# Designing a minibinder against a Bacillales tetratricopeptide repeat protein

A helical surface that mixes hydrocarbon with charge poses a double problem: a binder must cover the nonpolar side chains without stranding polar groups away from water. The target here was a Tetratrico peptide repeat group 5 domain-containing protein from Bacillales, possibly a single domain of it. Its site offered nonpolar V72, I75, L84, L88 and L91 alongside acidic D76, polar Q85 and basic K92. All structures and binding effects were computational predictions, with no experimental measurements behind them.

Target sequence: MNTKSNFRERLNKAIALREDGRAKQDMAILKEARDLLLNMSKDHPDNAEINYQIGIAYDNSGLNNKAIPYYVKSIDQGLSGSDLQRCLFGLKACSAPLSIRIFACGGFST

Starting binder, 80 residues: MDEEEERKLYKEIAALIKEILYMDAHNIEEFEKIKKEIKKLGKRLRKVFSDEMAEDIIEFLLELLDFVAGGAEEARRRRR

The two are predicted to dock like this:
């Protein structure tokens, strides 16, 4: 049985942990925050904010290809306001490594 | 009420992003089709979003589209 206050408290804790991991450049803390967010998404699979935060957590760890589908899903679920603007910026940045992406996708046989 | 239209717009934005990210970068017809879809979206966006936000969304989509197409050309030049 989950309450609304329990949800917000869990999410805020996970966000704070991710921000701490980013500030310290600590991949273990970033992974811990990501794991908390992923566990929350099991209870709230349709929550745009959780998917957005998972995207950020992958992005903070340099795992761009894993961040992209979570960013897109958060937009599909109606991510709004300044979070939407930030999500679009993050999504563009994650998609920016054009040479790496194209190398992987097969323009290289010639 | 515009709540249902707003929900549809978010889903269309997400669908366009997926379409751009997974397009065949060598397909000029698909590129032009997607570009038209983005421009058509602008009028509908302004019914729901502020002019500034609508412009930001359109600019993002067009830049992402050019980025995907330009990335394929750049990778070819680097290899050969």
């Amino acid at each position: 049985m989950n309450t609304k206050s329990n949800f917000r408290e869990r999410l805020n804790k996970a966000i704070a942990l991710r921000e701490d991991g980013r500030a310290k450049q600590d991949m273990a803390i970033l992974k811990e925050a990501r794991d908390l967010l992923l566990n929350m998404s099991k209870d709230h699979p349709d929550n745009a904010e959780i998917n957005y935060q998972i995207g950020i957590a992958y992005d903070n760890s340099g795992l761009n290809n894993k961040a992209i589908p979570y960013y897109v899903k958060s937009i599909d679920q109606g991510l709004s306001g300044s979070d939407l603007q930030r999500c679009l910026f993050g999504l563009k940045a994650c998609s920016a490594p054009l040479s790496i992406r194209i190398f992987a996708c097969g323009g290289f046989s010639t | 009420m515009d709540e249902e239209e707003e929900r549809k717009l978010y889903k269309e934005i997400a669908a366009l992003i997926k379409e751009i990210l997974y397009m065949d970068a060598h397909n000029i017809e698909e590129f032009e089709k997607i570009k038209k879809e983005i421009k058509k979206l602008g009028k509908r966006l302004r019914k729901v979003f502020s002019d500034e936000m609508a412009e930001d969304i359109i600019e993002f989509l067009l830049e992402l589209l050019d980025f995907v197409a330009g990335g394929a050309e750049e990778a070819r030049r680097r290899r050969r």

The binder approached with helices 1 and 3. At each step, a script made substitutions in the best design so far, the incumbent, and the variant was compared with it.

## Step 1: G to V at position 71, R to H at position 78

In helix 3, binder G71 grazed target I102, while R78 had no steady contact. Predicted binding was essentially unchanged, and the incumbent stayed. Neither new side chain engaged the target.

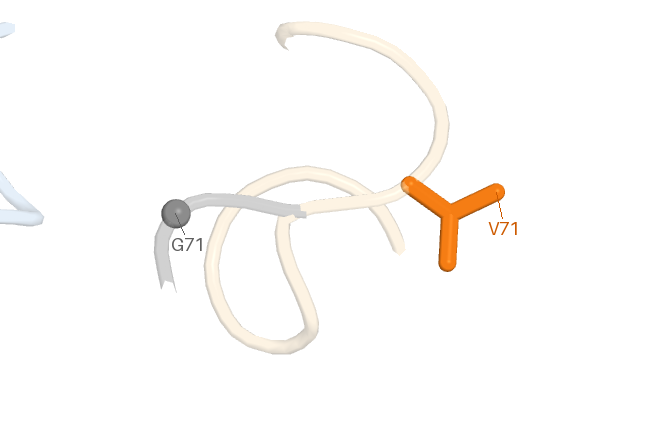
G to V at position 71, old binder laid onto the new pose, with old side chains gray, new ones orange and target residues blue, though none is near enough to draw here. Here and below, any dashes link polar atoms that lie close in one sampled model; some don't hold up in repeat predictions, and the text doesn't count them.

## Step 2: F to I at position 60, E to H at 74, R to E at 80

Binder F60, in helix 3, lay against target L88, L91 and K92; the other two residues made no lasting contact. The variant was expected to be a much weaker binder and was dropped. The pose shifted, and I60 touched target L88 and F89 instead. A short, branched side chain probably could not span the ring's patch.

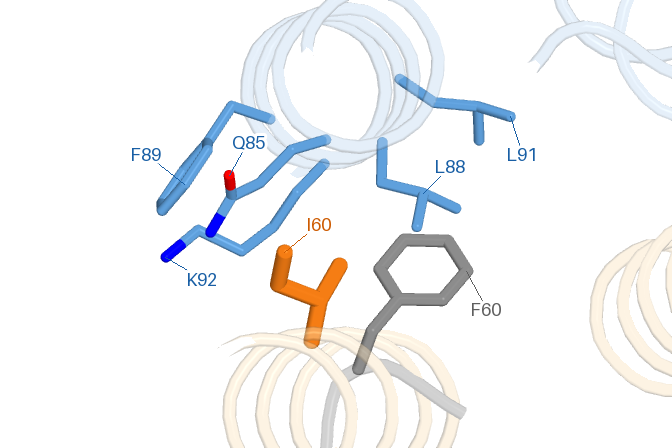
F to I at position 60, with target L88, F89, L91 and K92.

## Step 3: K to E at position 11, F to R at 60, R to E at 78

In helix 1, binder K11 formed a salt bridge and a backbone hydrogen bond with target D76. F60 covered its nonpolar patch, and R78 was unengaged. These substitutions were predicted to impair binding severely and were rejected. In a shifted pose, E11 sat near target D76 and R60 near target K92, suggesting repulsion between like charges at both places.

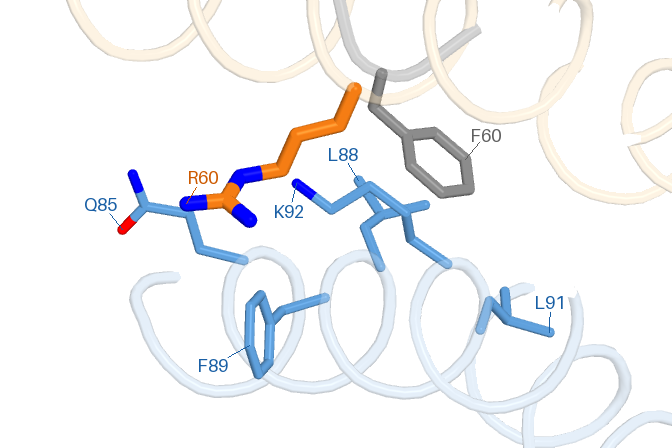
F to R at position 60, with target L88, L91 and K92.

## Step 4: F to L at position 60, E to L at 74, R to I at 79

Of these binder residues, only F60 held the target, at L88, L91 and K92. The combination was expected to hurt badly and was discarded. The pose moved, and L60 reached target L88, F89 and K92 but missed L91. Nonpolar character alone apparently did not replace the ring's shape.

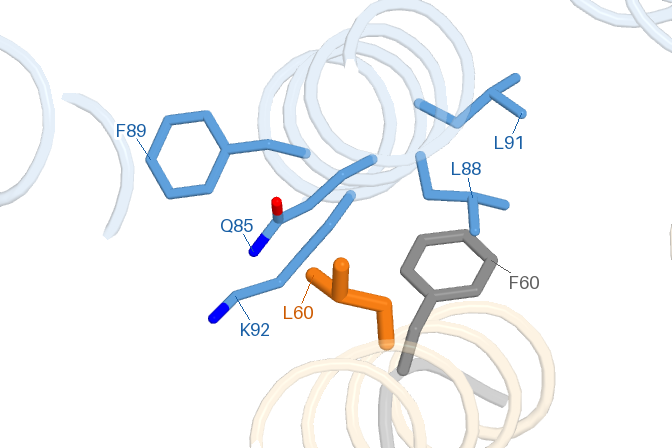
F to L at position 60, with target L88, F89, L91 and K92.

## Step 5: I to Y at position 17, A to T at 75

Binder I17, in helix 1, rested on target L91, and A75 brushed target I102. A large loss of binding was predicted, so the starting design remained. The complex could not be modelled confidently. Tyrosine may have been too bulky or too polar for this spot.

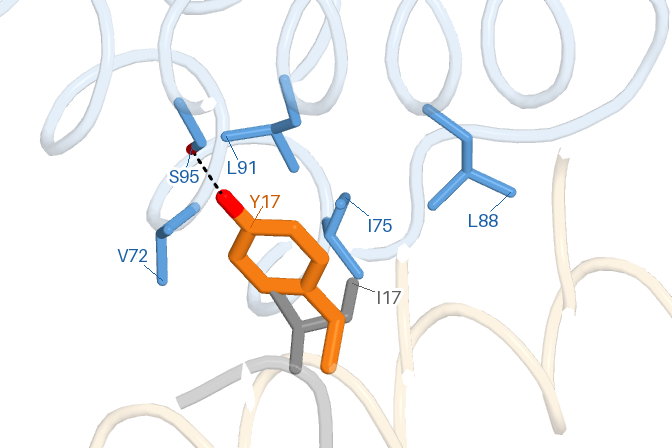
I to Y at position 17, with target V72, I75 and L91.

## Step 6: K to R at position 18, F to M at 67, R to L at 78

Binder K18 in helix 1 touched target V72, F67 in helix 3 touched target A96, and R78 had no partner. The trio was predicted to improve binding and became the incumbent. R18 kept V72 and added a salt bridge to target D76. M67 lay against target K92 and A96, and its backbone hydrogen-bonded to target S99. Arginine's reach and methionine's flexibility could each have contributed.

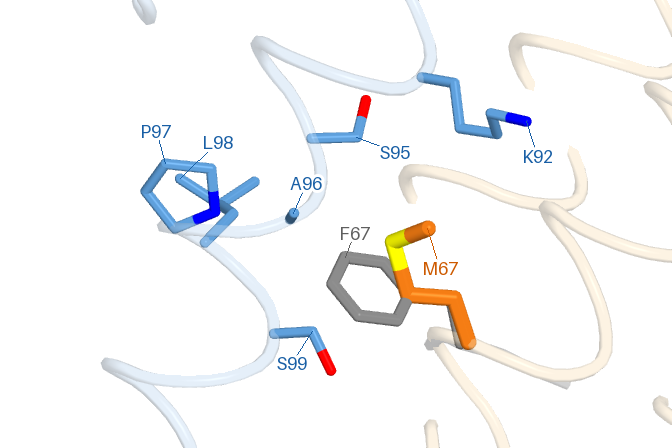
F to M at position 67, with target K92, A96 and S99.

## Step 7: R to K at position 18, M to F at 53, F to M at 60

Binder R18 engaged target V72 and D76, M53 in helix 3 leaned on target Q85, and F60 covered its usual patch. This variant was expected to be a far weaker binder and was set aside. No reliable pose emerged, and with three interface residues changed, the cause was unresolved.

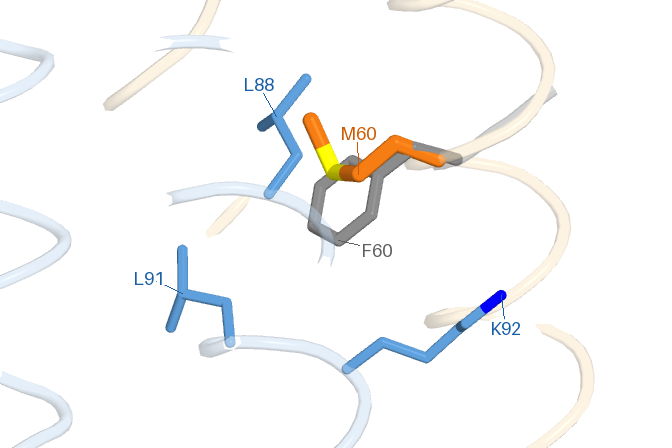
F to M at position 60, laid onto the earlier design's pose, with target L88, L91 and K92.

## Step 8: F to Y at position 60, M to L at 67, E to I at 74

Binder F60 and M67 shared target K92, with F60 also on L88 and L91, and M67 on A96 and S99. E74 was unengaged. The substitutions were predicted to impair binding greatly and were not kept. Y60 lost target L91, while L67 retained only target A96. A hydroxyl may have suited the leucine patch poorly, and leucine may have lacked methionine's reach.

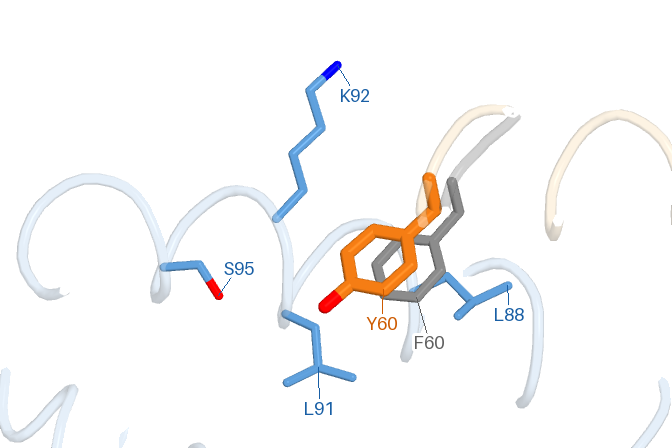
F to Y at position 60, with target L88, L91 and K92.

## Step 9: R to A at position 18, L to I at 64

Binder R18 contacted target V72 and D76, while L64 in helix 3 skimmed target S95. The pair was expected neither to help nor to hurt, leaving the incumbent in place. A18 only grazed V72, and I64 had no steady contact. The salt bridge thus seemed dispensable, although new packing elsewhere, including binder A14 on target I75, may have compensated.

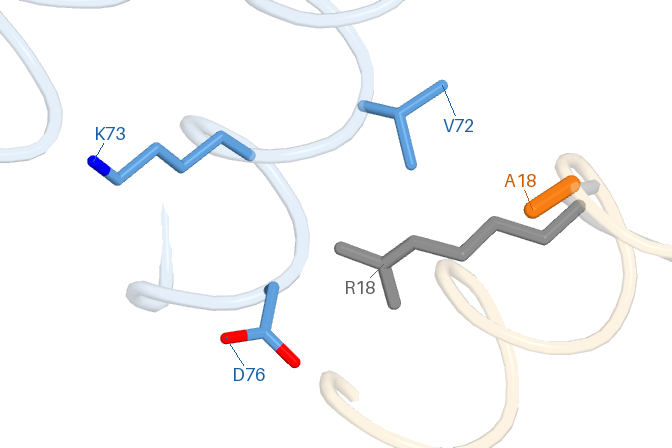
R to A at position 18, with target V72, K73 and D76.

## Step 10: I to W at position 13, G to D at 71

Binder I13, in helix 1, sat against target I75, and G71 lightly touched target F103. Binding was predicted to suffer heavily, and the variant was abandoned. Its placement was uncertain. Tryptophan may have crowded the interface, or aspartate may have been unwelcome near a phenyl ring.

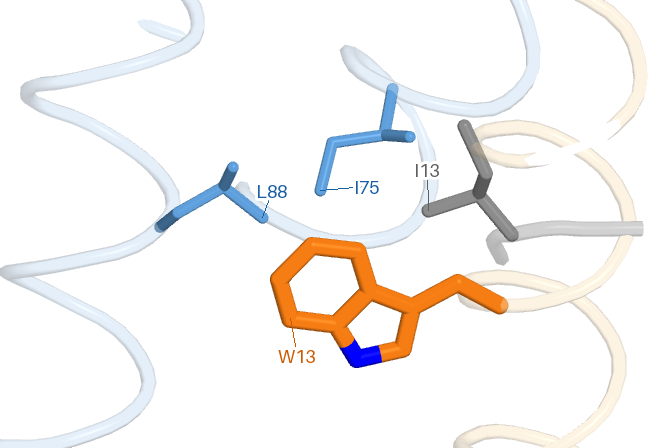
I to W at position 13, with target I75 and L88.

## Step 11: R to K at position 18, F to I at 49, E to M at 74

Binder R18 met target V72 and D76, loop residue F49 grazed target L84, and E74 had no partner. The set was expected to hurt substantially and was rejected. K18 kept only V72, and neither I49 nor M74 engaged the target. Because alanine had been tolerated at 18, the contacts explained little; the other substitutions might have disturbed the binder's own fold.

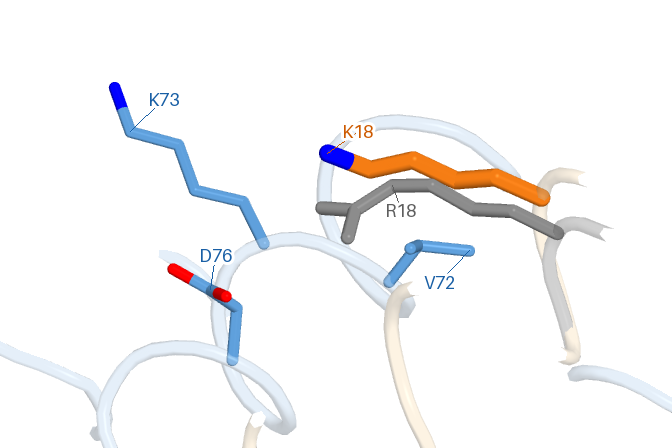
R to K at position 18, with target V72, K73 and D76.

## Step 12: A to G at position 14, D to F at 56, G to S at 71

Binder A14 in helix 1 touched target D76, D56 in helix 3 hydrogen-bonded to target Q85, and G71 brushed target F103. The result was expected to be a weaker binder, so the incumbent stood. F56 lay against target Q85, L88 and F89, but G14 made only glancing contacts and binder K11 lost its salt bridge. Glycine may have loosened helix 1.

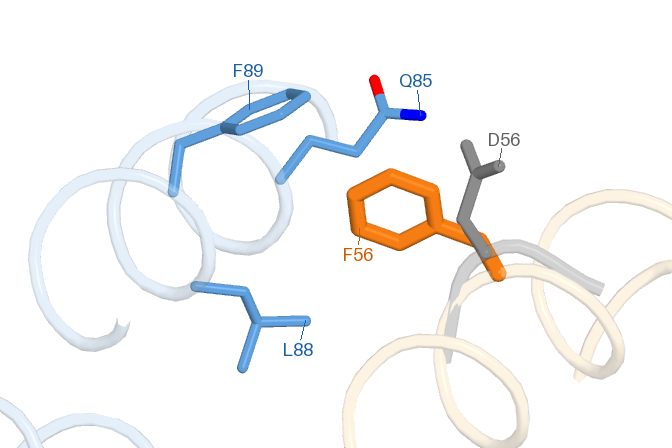
D to F at position 56, with target Q85, L88 and F89.

## Step 13: R to L at position 18, M to Y at 53

Binder R18 engaged target V72 and D76, and M53 rested on target Q85. The pair was predicted to impair binding sharply and was dropped. L18 kept V72 alone. Y53 touched target L84 and hydrogen-bonded to the backbone of target G81, while binder D56 lost its bond to Q85. The rigid ring may have upset the local fit.

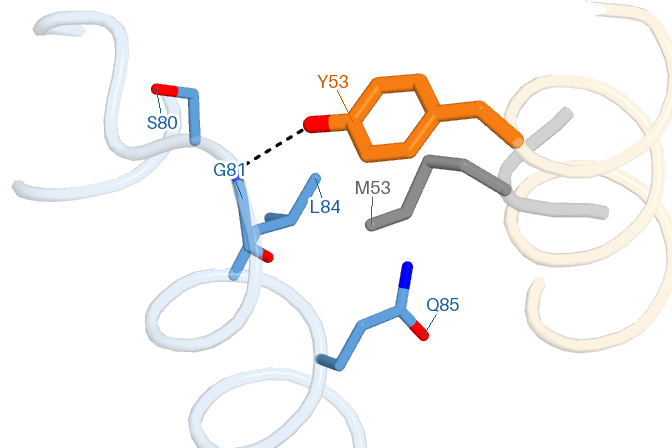
M to Y at position 53, with target G81, L84 and Q85.

## Step 14: Y to H at position 10, F to K at 31

Binder Y10, in helix 1, lay on target loop residue G78; F31, in helix 2, had no steady contact. These substitutions were expected to help, and both were carried forward. H10 kept G78 and hydrogen-bonded to the backbone of target L79, while binder M67 gained target S95. The smaller polar ring plausibly suited the loop, though K31 could have contributed indirectly.

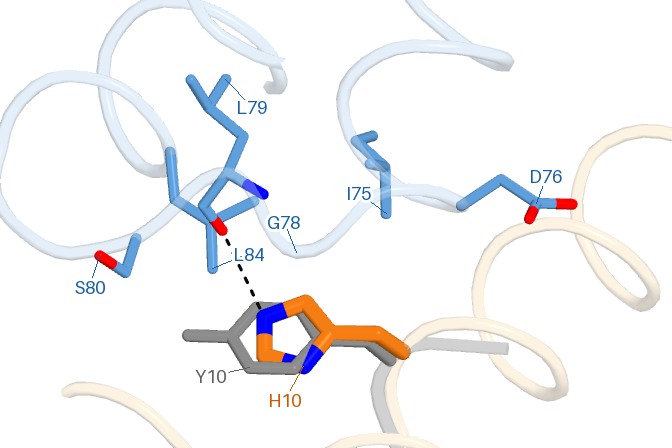
Y to H at position 10, with target G78, L79 and S80.

## Step 15: E to G at position 30, E to D at 63, A to P at 72

Only binder E63, in helix 3, engaged the target, packing against K92 and pairing with its charge. Predicted binding held about level, and the incumbent was retained. D63 lost the packing but preserved the salt bridge, suggesting that charge mattered more than length.

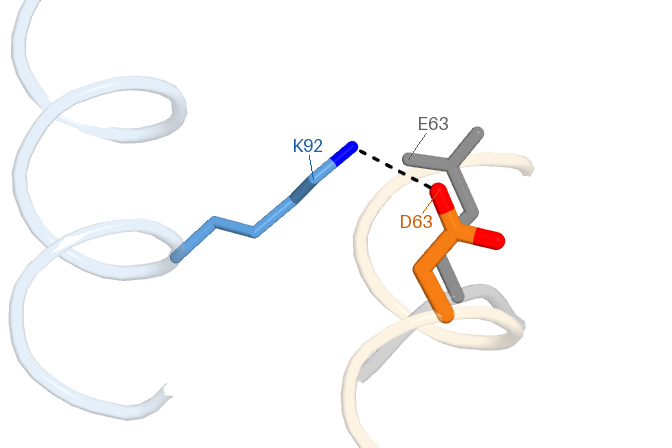
E to D at position 63, with target K92.

## Step 16: D to P at position 51, E to D at 63, V to M at 68

In helix 3, binder D51 and V68 lacked steady contacts, while E63 paired with target K92. The variant was expected to be a stronger binder and took over as incumbent. D63 kept the salt bridge, and the longer M68 reached target L98. That added nonpolar contact was a likely contributor, although P51, which stayed off the target, might have stiffened the start of the helix.

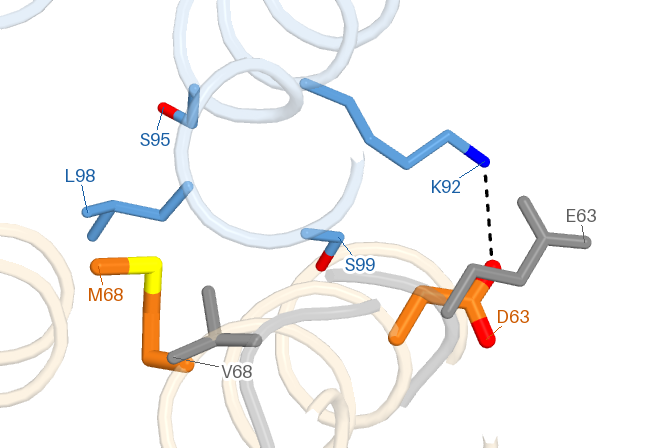
V to M at position 68 and E to D at 63, with target K92 and L98.

## Step 17: G to A at position 42, D to I at 56

Binder G42, in helix 2, was unengaged, and D56 hydrogen-bonded to target Q85. Little change in binding was predicted, and neither substitution was adopted. I56 packed against Q85, while binder M53 lost that contact. The hydrogen bond appeared replaceable.

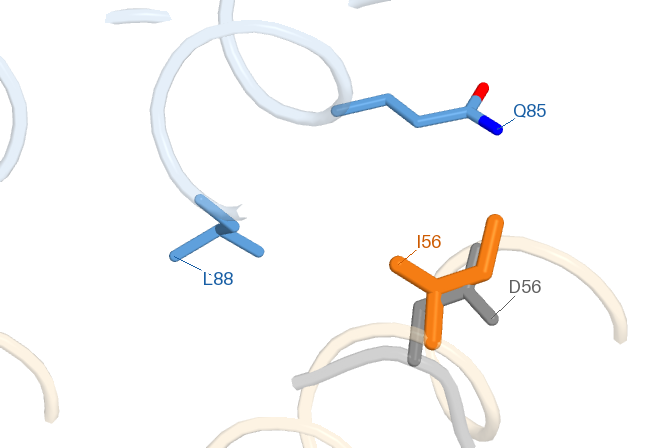
D to I at position 56, with target Q85 and L88.

## Step 18: I to Y at position 17, M to K at 53

Binder I17 touched target L91, and M53 covered target G81, L84 and Q85. The pair was expected to hurt greatly and was discarded. As in step 5, a design carrying Y17 had no trustworthy pose, implicating tyrosine, though a charge beside target L84 could also have been costly.

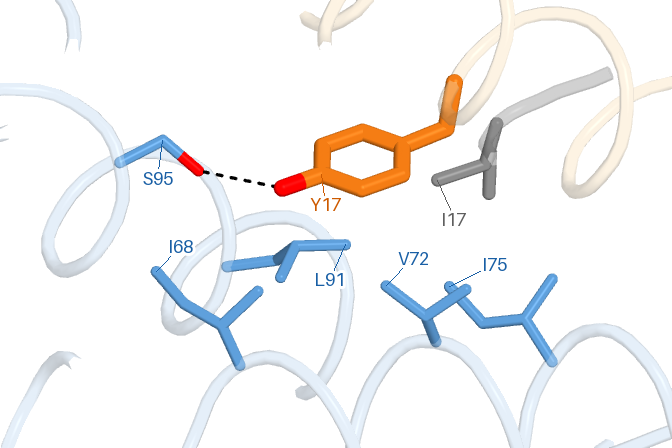
I to Y at position 17, with target V72, I75 and L91.

## The final design

The best design came from step 16 and also carried the substitutions of steps 6 and 14. It had a confidently modelled interface and was expected to be a much stronger binder than the start.

Final sequence: MDEEEERKLHKEIAALIREILYMDAHNIEEKEKIKKEIKKLGKRLRKVFSPEMAEDIIEFLLDLLDMMAGGAEEARRLRR

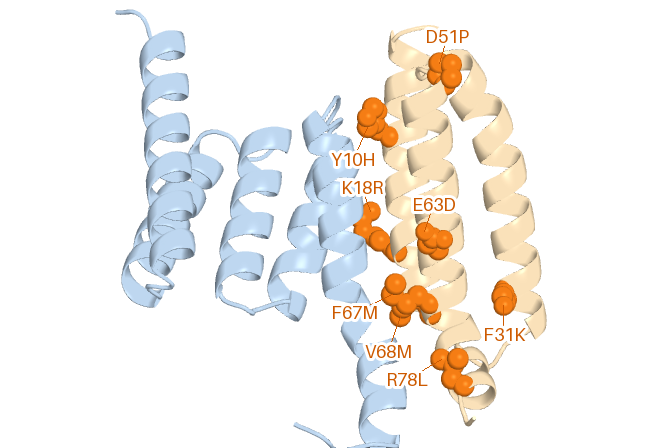
The final complex, target pale blue and binder pale orange, with side chains that differ from the start as orange spheres.

## What this target wants from a binder

The predictions favored a closely fitted nonpolar center: binder F60 on target L88, L91 and K92, with I13 on target I75 and I17 on target L91. Flexible methionines suited the flanks, at 53 against target G81, L84 and Q85, at 67 against K92, S95 and A96, and at 68 against L98.

Around these, the models favored complementary polar groups: binder K11 for target D76, an acid at 63 for target K92, and H10 for the backbone of target L79. Positions 18 and 56 appeared more forgiving.

Designs fared poorly in the predictions when they replaced F60 or M53, put large rings at 13 or 17, placed glycine at 14, or brought like charges together. Every variant altering binder E74 also did badly, despite its lack of target contacts. Since substitutions always came in groups, each of these preferences remained an inference.